The target is UPF0235 protein GKC10_00965 from Methanomicrobia, or possibly one domain of it. The site was a largely helical surface near its C-terminus, and the binder was a nanobody, numbered here sequentially along its chain.

Target sequence: MKQDIRDAVEDHPDGVTIRFEVVPGSARLLLPSGFNPWRRSMEAKLTERAEHGRANRQLVEETARVLGISASQVEVMSGHKSSRKVLLARGLDVDRAVRMLYAGQGP

Starting nanobody: EVQLVESGGGLVQPGGSLRLSCVGSGRTVSTNSLGWYRQAPGQEPEFLARIETDGSTFYADSVKGRFTISRDLAKSTVYLQMDYLKPEDTAVYYCNAIDLDTLELAWGQGTQVTVSS

Co-folded model of the target and the binder:
């Protein structure tokens, strides 16, 4: 739901943080792929496996692409070895991040 | 409800230009954040450009310098001027509108752009 995406995004001095629940090794790359209301987290399906930082790298790159910012503006802030991750996205505010994530679901 | 209609797509040679139009119903163009995306076969949609209600714009790095988003409030229309087109710009192009208060998202039906000799 539209309001659910906002619940996963919080203000940060450098930009925003985004709570993710990720499923690595999926058949298809989907960001966002849904919302987990219990964990207040955006769901994402990644094609890379959760090994040697591959899934994290893909998550960073795809988040940047969806937000319309450079990959250098995005980093995994916590949860490097967990399906529950928090990303920091620099250089945008909550309203812009929410709009871009919502539109990232595509037509 | 919000309705968006894209037009202006077609076949163009490499190096050519096209201007896409997106006509929005009612007050959509003045009250929503409006964006352009494209989708090539077998790929996820790609963000291109967005114009906010205050007129500020931002672009994906892949098109910065070649594409320009603009709007004409009197005509309820958002434009994407595309210059120096390349074969890799071939895709269906969509506009979308996001209501800033409700976050209601609307998409147009899309317009095909094909860049080929």
């Amino acid at each position: 739901m539209k309001q659910d995406i906002r619940d996963a995004v919080e203000d940060h001095p450098d930009g925003v943080t985004i709570r993710f629940e990720v499923v690595p090794g999926s058949a298809r790359l989907l960001l966002p792929s849904g919302f987990n209301p219990w964990r207040r987290s955006m769901e994402a399906k990644l094609t890379e496996r959760a090994e040697h930082g591959r899934a994290n790298r893909q998550l960073v790159e795809e988040t940047a692409r969806v937000l319309g910012i450079s990959a250098s503006q995005v980093e995994v802030m916590s949860g490097h070895k967990s399906s529950r991750k928090v990303l920091l996205a620099r250089g945008l505010d909550v309203d812009r991040a929410v709009r871009m994530l919502y539109a990232g679901q595509g037509p | 409800e919000v309705q968006l209609v894209e037009s202006g797509g077609g076949l163009v040679q490499p190096g050519g230009s096209l201007r896409l139009s997106c006509v929005g119903s009612g007050r959509t163009v003045s009250t929503n954040s409006l964006g352009w995306y494209r989708q090539a076969p077998g790929q996820e949609p790609e963000f291109l450009a967005r114009i906010e209600t205050d007129g500020s714009t931002f672009y994906a790095d892949s098109v910065k310098g070649r594409f320009t988003i603009s709007r004409d409030l009197a005509k309820s229309t958002v434009y994407l001027q595309m210059d120096y087109l390349k074969p890799e710009d071939t895709a269906v192009y969509y506009c979308n509108a996001i209501d800033l208060d409700t976050l209601e998202l609307a998409w147009g039906q899309g317009t095909q752009v094909t860049v080929s000799s």

At the start, the binder's CDR2 and CDR3 loops lay against the target helix carrying R96, R99, M100, Y102 and A103, with binder E52 forming a salt bridge to target R99. The binder's framework also took part: Y37 touched target A103, F47 touched G68 and M100, and Y94 and W107 met the target's tail. All structures and binding outcomes here were computed, and none was checked by experiment.

## Design 1: F58V

Binder F58, in CDR2, rested against target R96 and M100. With F58V, binding was expected to decrease relative to the starting nanobody, which remained the working design. The variant could not be placed reliably on the target. A phenyl ring can cover both methionine and the hydrocarbon stem of arginine, and valine was probably too short to do so.

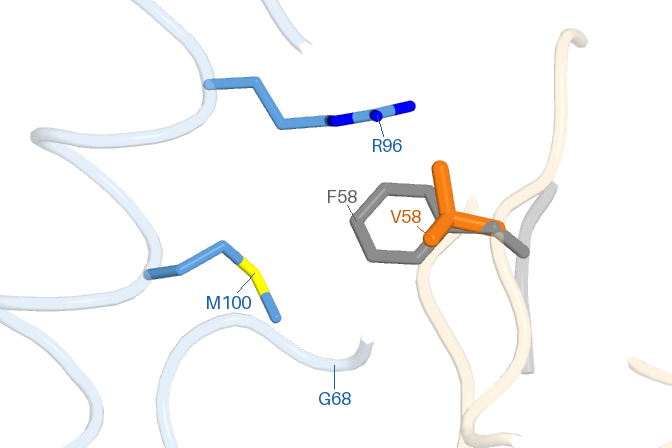
F58V near target G68, R96 and M100, with the old side chain in gray, the new one in orange and target residues in blue. Throughout, dashed lines are the polar contacts of just the one model drawn; a bond that most other predictions lack is treated as absent in the text.

## Design 2: Y59L/I98D

Binder Y59, in CDR2, only grazed target G68, while I98, in CDR3, lay against target R99. Y59L/I98D greatly loosened the predicted grip and was dropped. No dependable binding mode emerged. Aspartate may have removed useful nonpolar contact with the arginine, although the two mutations could not be judged separately.

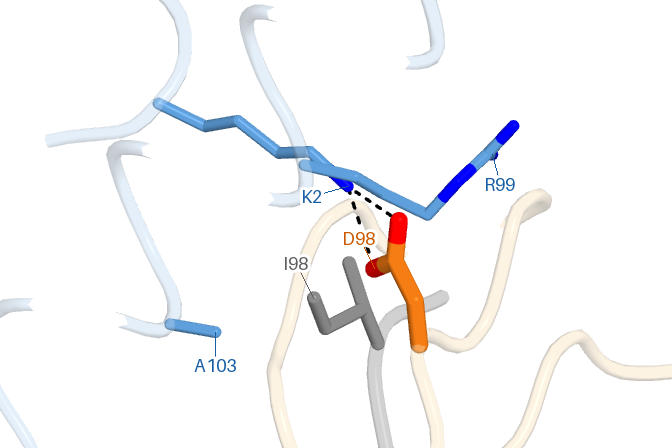
I98D with target K2, R99 and A103.

## Design 3: D99N/L105S

Both positions lay in the binder's CDR3, where D99 had no steady partner and L105 packed against target Y102 and A103. With D99N/L105S, predicted binding got much worse, and the working design stayed. The model of the complex was uncertain. Losing leucine's nonpolar surface was a plausible cause, but D99N may have contributed.

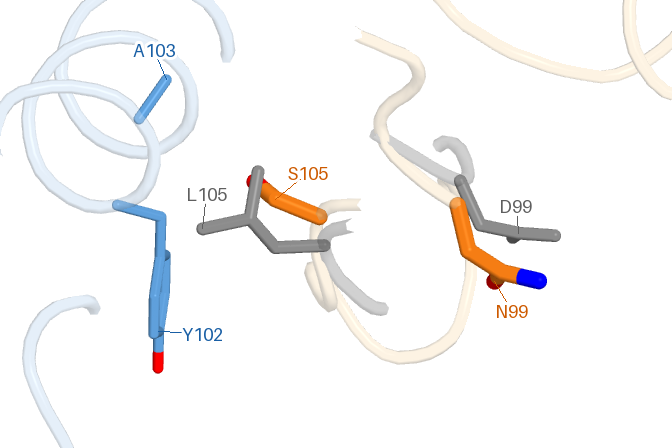
L105S and D99N with target Y102 and A103.

## Design 4: V29L

Binder V29, in CDR1, made no lasting contact with the target. The V29L variant was predicted to bind better and became the working design. Leucine made no lasting contact either, and binder L103 lost its packing against target K2 and V98. The contacts did not explain the gain, which might have come from how the loop sat within the nanobody.

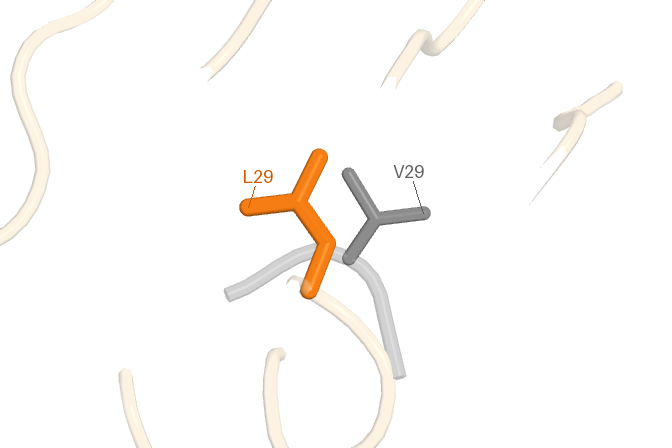
V29L, with no target residue near enough to be drawn.

## Design 5: I98E

This design changed only binder I98, the neighbor of target R99. Grafting I98E onto the working design sharply weakened its modelled grip, so isoleucine stayed. The binder found no convincing placement. An acid beside an arginine looks attractive, but target R99 already had a partner in binder E52, and position 98 seemed to need nonpolar packing instead.

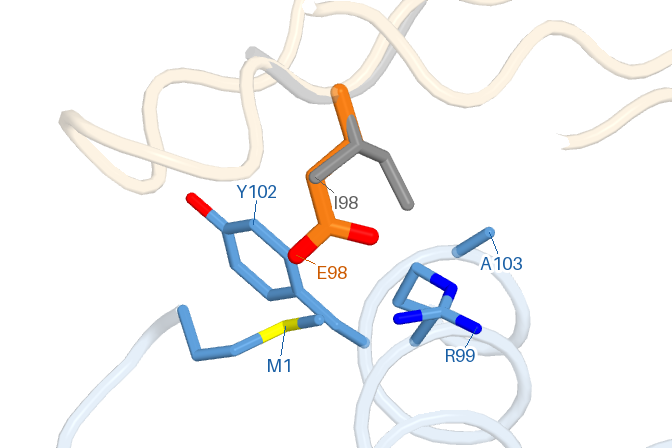
I98E laid onto the earlier design's pose, with target M1, R99, Y102 and A103.

## Design 6: D99R/L105N

Binder D99 still lacked a steady partner, and L105 leaned on target Y102. With D99R/L105N, binding was expected to stay about level, and the pair was not adopted.

The new arginine made no steady contact. Binder N105 hydrogen-bonded to the backbone of target Y102, and binder L103 gained packing against that same tyrosine. These contacts may have made up for the missing leucine, suggesting that a polar residue could serve at 105 if it found a partner.

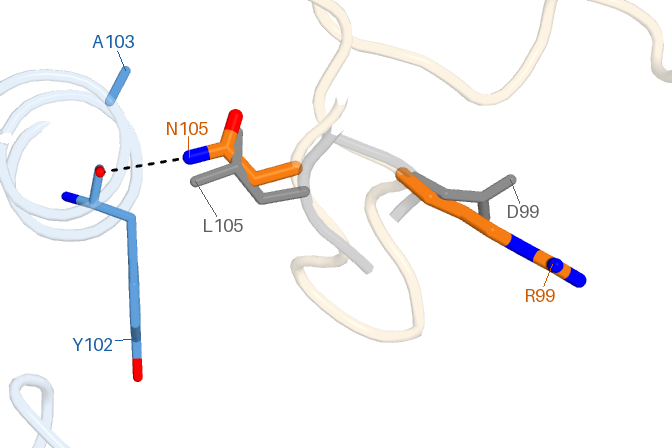
L105N and D99R with target Y102 and A103.

## Design 7: I98V

The mutation I98V trimmed one carbon from the binder side chain touching target R99. The predicted grip was greatly loosened, and the mutation was discarded. No trustworthy complex was obtained. Since valine keeps isoleucine's branching and nonpolar character, reach probably mattered here as well as hydrophobicity.

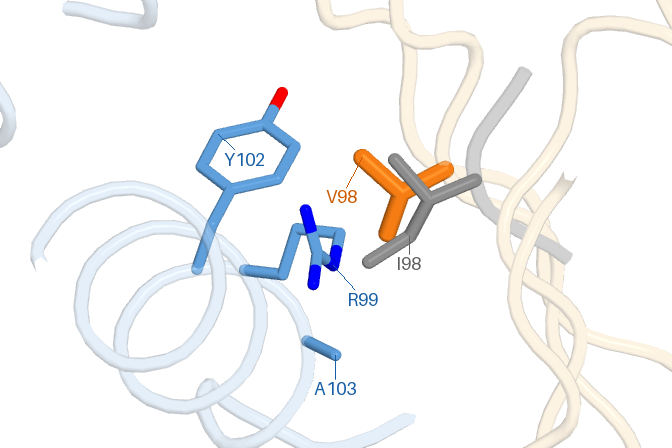
I98V with target R99, Y102 and A103.

## Design 8: F58H

F58H put a different ring where binder F58 covered target R96 and M100. Modelled binding got far worse, so phenylalanine stayed. The variant's position on the target was unresolved. Histidine is smaller and more polar, and likely suited the methionine and the arginine stem poorly despite being aromatic.

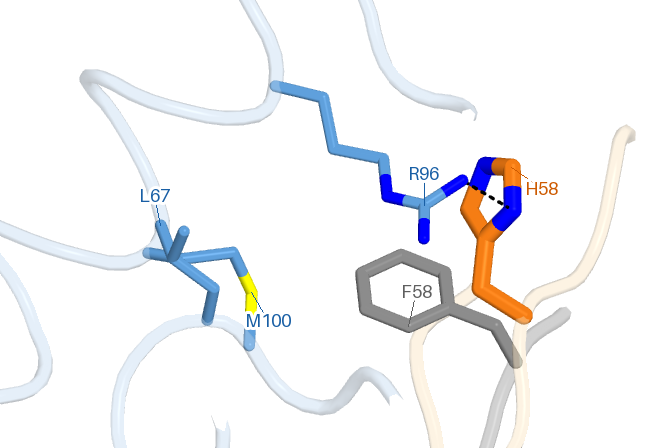
F58H with target L67, R96 and M100.

## Design 9: L103E

In the working design, binder L103 in CDR3 touched target M1. The L103E variant was predicted to bind better and took over as the working design, keeping V29L. Glutamate packed against target K2 and made a backbone hydrogen bond to target Y102. Its negative charge plausibly suited the lysine and the nearby N-terminus, although no salt bridge appeared in this model.

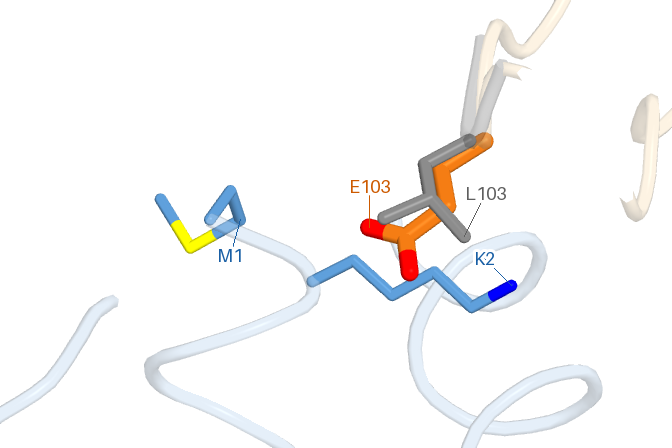
L103E with target M1 and K2.

## Design 10: S33I/I98S

Binder S33, in CDR1, brushed target R99, while I98 now contacted both R99 and Y102 of the target. Adding S33I/I98S weakened the computed grip severely, and neither was kept. The complex could not be modelled with confidence. A small polar serine fitted the pattern of earlier losses at 98, though extra bulk at 33 could also have interfered.

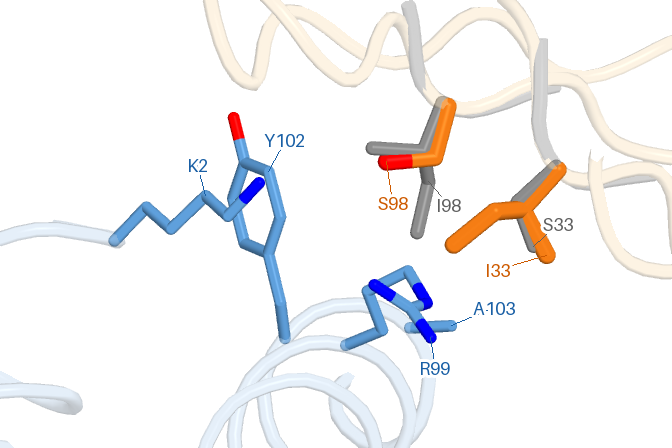
I98S and S33I laid onto the earlier design's pose, with target K2, R99, Y102 and A103.

## Design 11: I98Y/L100V

Binder I98 lay against target R99 and Y102, and binder L100, also in CDR3, only skimmed R99. With I98Y/L100V, binding was expected to increase, and both mutations joined the working design.

Tyrosine kept both of isoleucine's partners, while valine still only skimmed the arginine. Elsewhere, binder R50 gained packing on target M100, binder L105 on target A103, and binder E103 made a backbone hydrogen bond to target K2. Binder W107 lost its hydrogen bond to the backbone of target G106. A broad ring may suit neighboring arginine and tyrosine side chains, but neither mutation was tested alone.

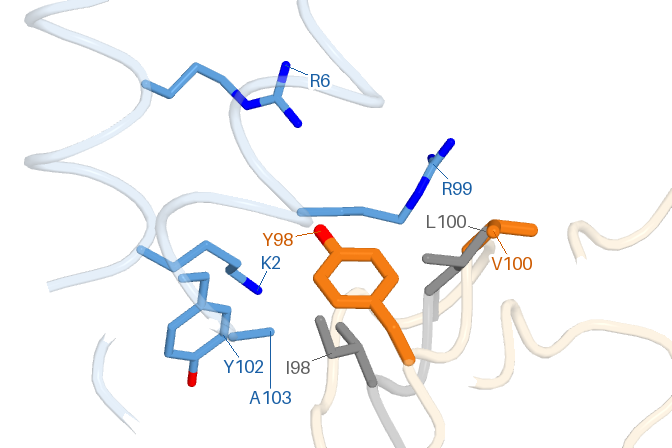
I98Y and L100V with target K2, R6, R99, Y102 and A103.

## Design 12: E103A

By now, binder E103 formed salt bridges with target K2 and R6, besides its packing and backbone hydrogen bond with K2. E103A loosened the predicted grip and was set aside. Alanine still touched the lysine, but the salt bridges and hydrogen bond were gone. This single mutation supported the idea that the acid itself was useful.

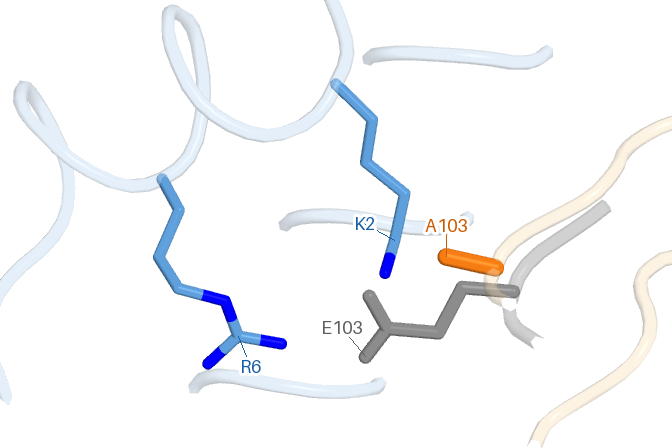
E103A with target K2 and R6.

## Design 13: R50K

Binder R50, in CDR2, rested on target M100. With R50K, predicted binding got much worse, so arginine stayed. Lysine kept the methionine contact, but binder E103 lost its salt bridge to target R6. Positive charge alone was apparently insufficient. Arginine's flat tip may have helped position the binder, though the contacts hardly accounted for so large a drop.

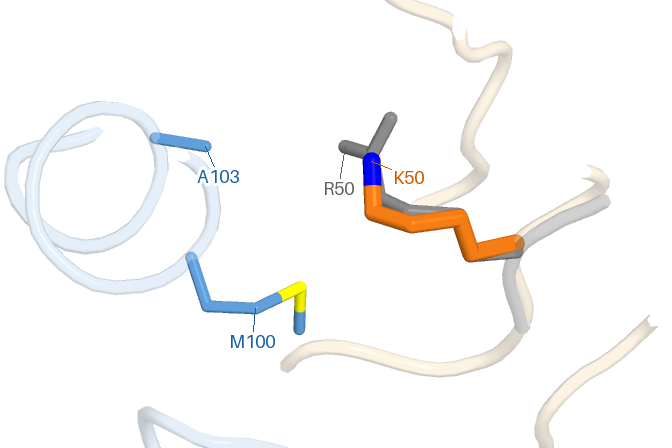
R50K with target M100 and A103.

## Design 14: R50P/E103W

These mutations replaced binder R50, on target M100, and binder E103, paired with target K2 and R6. The R50P/E103W variant was predicted to bind far worse and was not retained. It had no credible docked arrangement. Tryptophan cannot form salt bridges, and proline could have distorted the strand leading into CDR2, so either might have been responsible.

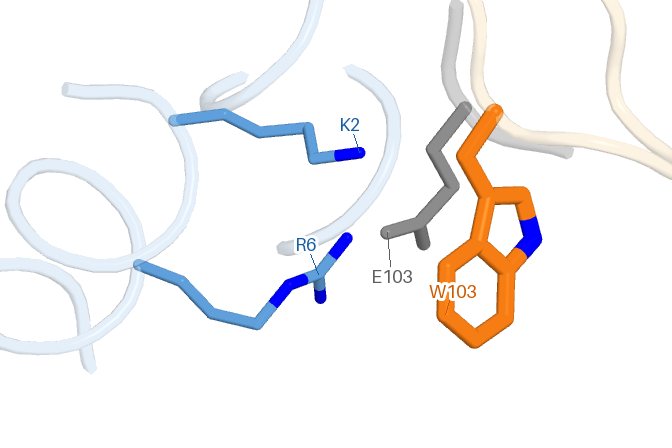
E103W laid onto the earlier design's pose, with target K2 and R6.

## Design 15: L105F

Binder L105 sat against target Y102 and A103. Grafting L105F onto the working design loosened its predicted grip considerably, and leucine stayed. Phenylalanine reached the same partners, but binder Y98 lost contact with target Y102. The larger ring may have crowded the space around that tyrosine, gaining bulk at a neighbor's expense.

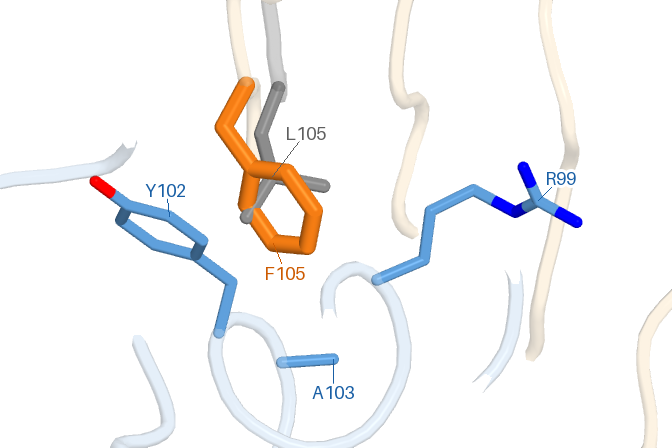
L105F with target R99, Y102 and A103.

## Design 16: R50P/L105I

Here the mutated binder residues were R50, touching target M100, and L105, touching target Y102 and A103. With R50P/L105I, binding was expected to fall steeply, and the working design was unchanged. The placement was again unreliable. Both variants containing R50P fared badly, which cast suspicion on proline and left the effect of isoleucine unknown.

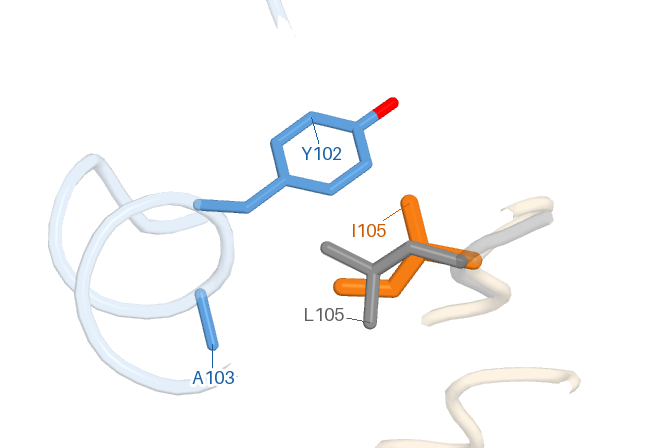
L105I laid onto the earlier design's pose, with target Y102 and A103.

## Design 17: Y98I/E103L

Y98I/E103L restored two original binder residues, removing the tyrosine on target R99 and Y102 and the glutamate on target K2 and R6. The modelled grip loosened, and the reversions were not kept.

Isoleucine touched only target R99, and leucine merely brushed target R99 and Y102. Binder L105 lost target A103, although binder W107 regained its hydrogen bond to the backbone of target G106. The lost salt bridges and reduced packing probably outweighed that recovery.

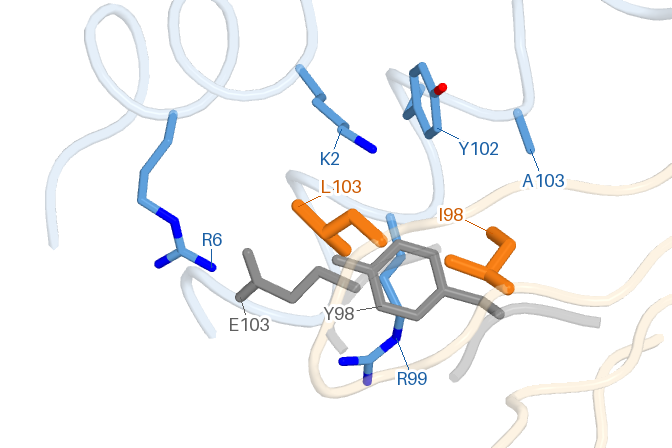
E103L and Y98I with target K2, R6, R99, Y102 and A103.

## Design 18: F58P

Binder F58 still spanned target R96 and M100. With F58P, predicted binding got worse, and the mutation was dropped. Proline kept the contact with target R96 but missed M100, which binder R50 also ceased to touch. As with valine and histidine, a smaller side chain seemed unable to cover this patch.

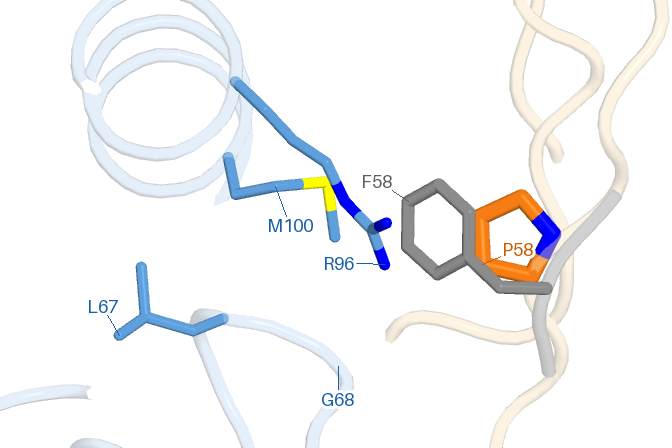
F58P with target L67, G68, R96 and M100.

## What the target wants

The best design overall was design 11, carrying V29L/I98Y/L100V/L103E. Its interface was modelled confidently, and it was predicted to bind far better than the starting nanobody.

Final sequence: EVQLVESGGGLVQPGGSLRLSCVGSGRTLSTNSLGWYRQAPGQEPEFLARIETDGSTFYADSVKGRFTISRDLAKSTVYLQMDYLKPEDTAVYYCNAYDVDTEELAWGQGTQVTVSS

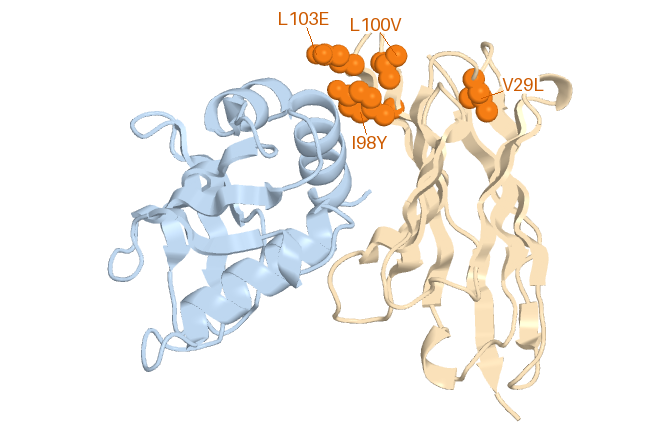
The final complex, with the target in pale blue, the binder in pale orange and side chains that differ from the start as orange spheres.

The predictions favored broad packing along the target's C-terminal helix. On the binder, that meant phenylalanine at 58 over target R96 and M100, arginine at 50 beside M100, and a large, mostly nonpolar side chain at 98 against target R99 and Y102, with tyrosine in the best design. Leucine suited binder position 105, against target Y102 and A103, though asparagine was tolerated alongside D99R.

Acidic partners were favored in specific places, with binder E103 facing target K2 and R6. Binder E52 also paired with target R99, and framework residues Y37, P45, F47, Y94 and W107 supplied further packing, but none of these was varied. V29L helped in the models without contacting the target.

The predictions argued against acidic or shorter side chains at binder position 98, smaller ones at 58, lysine and probably proline at 50, phenylalanine at 105, and removing the acid at 103.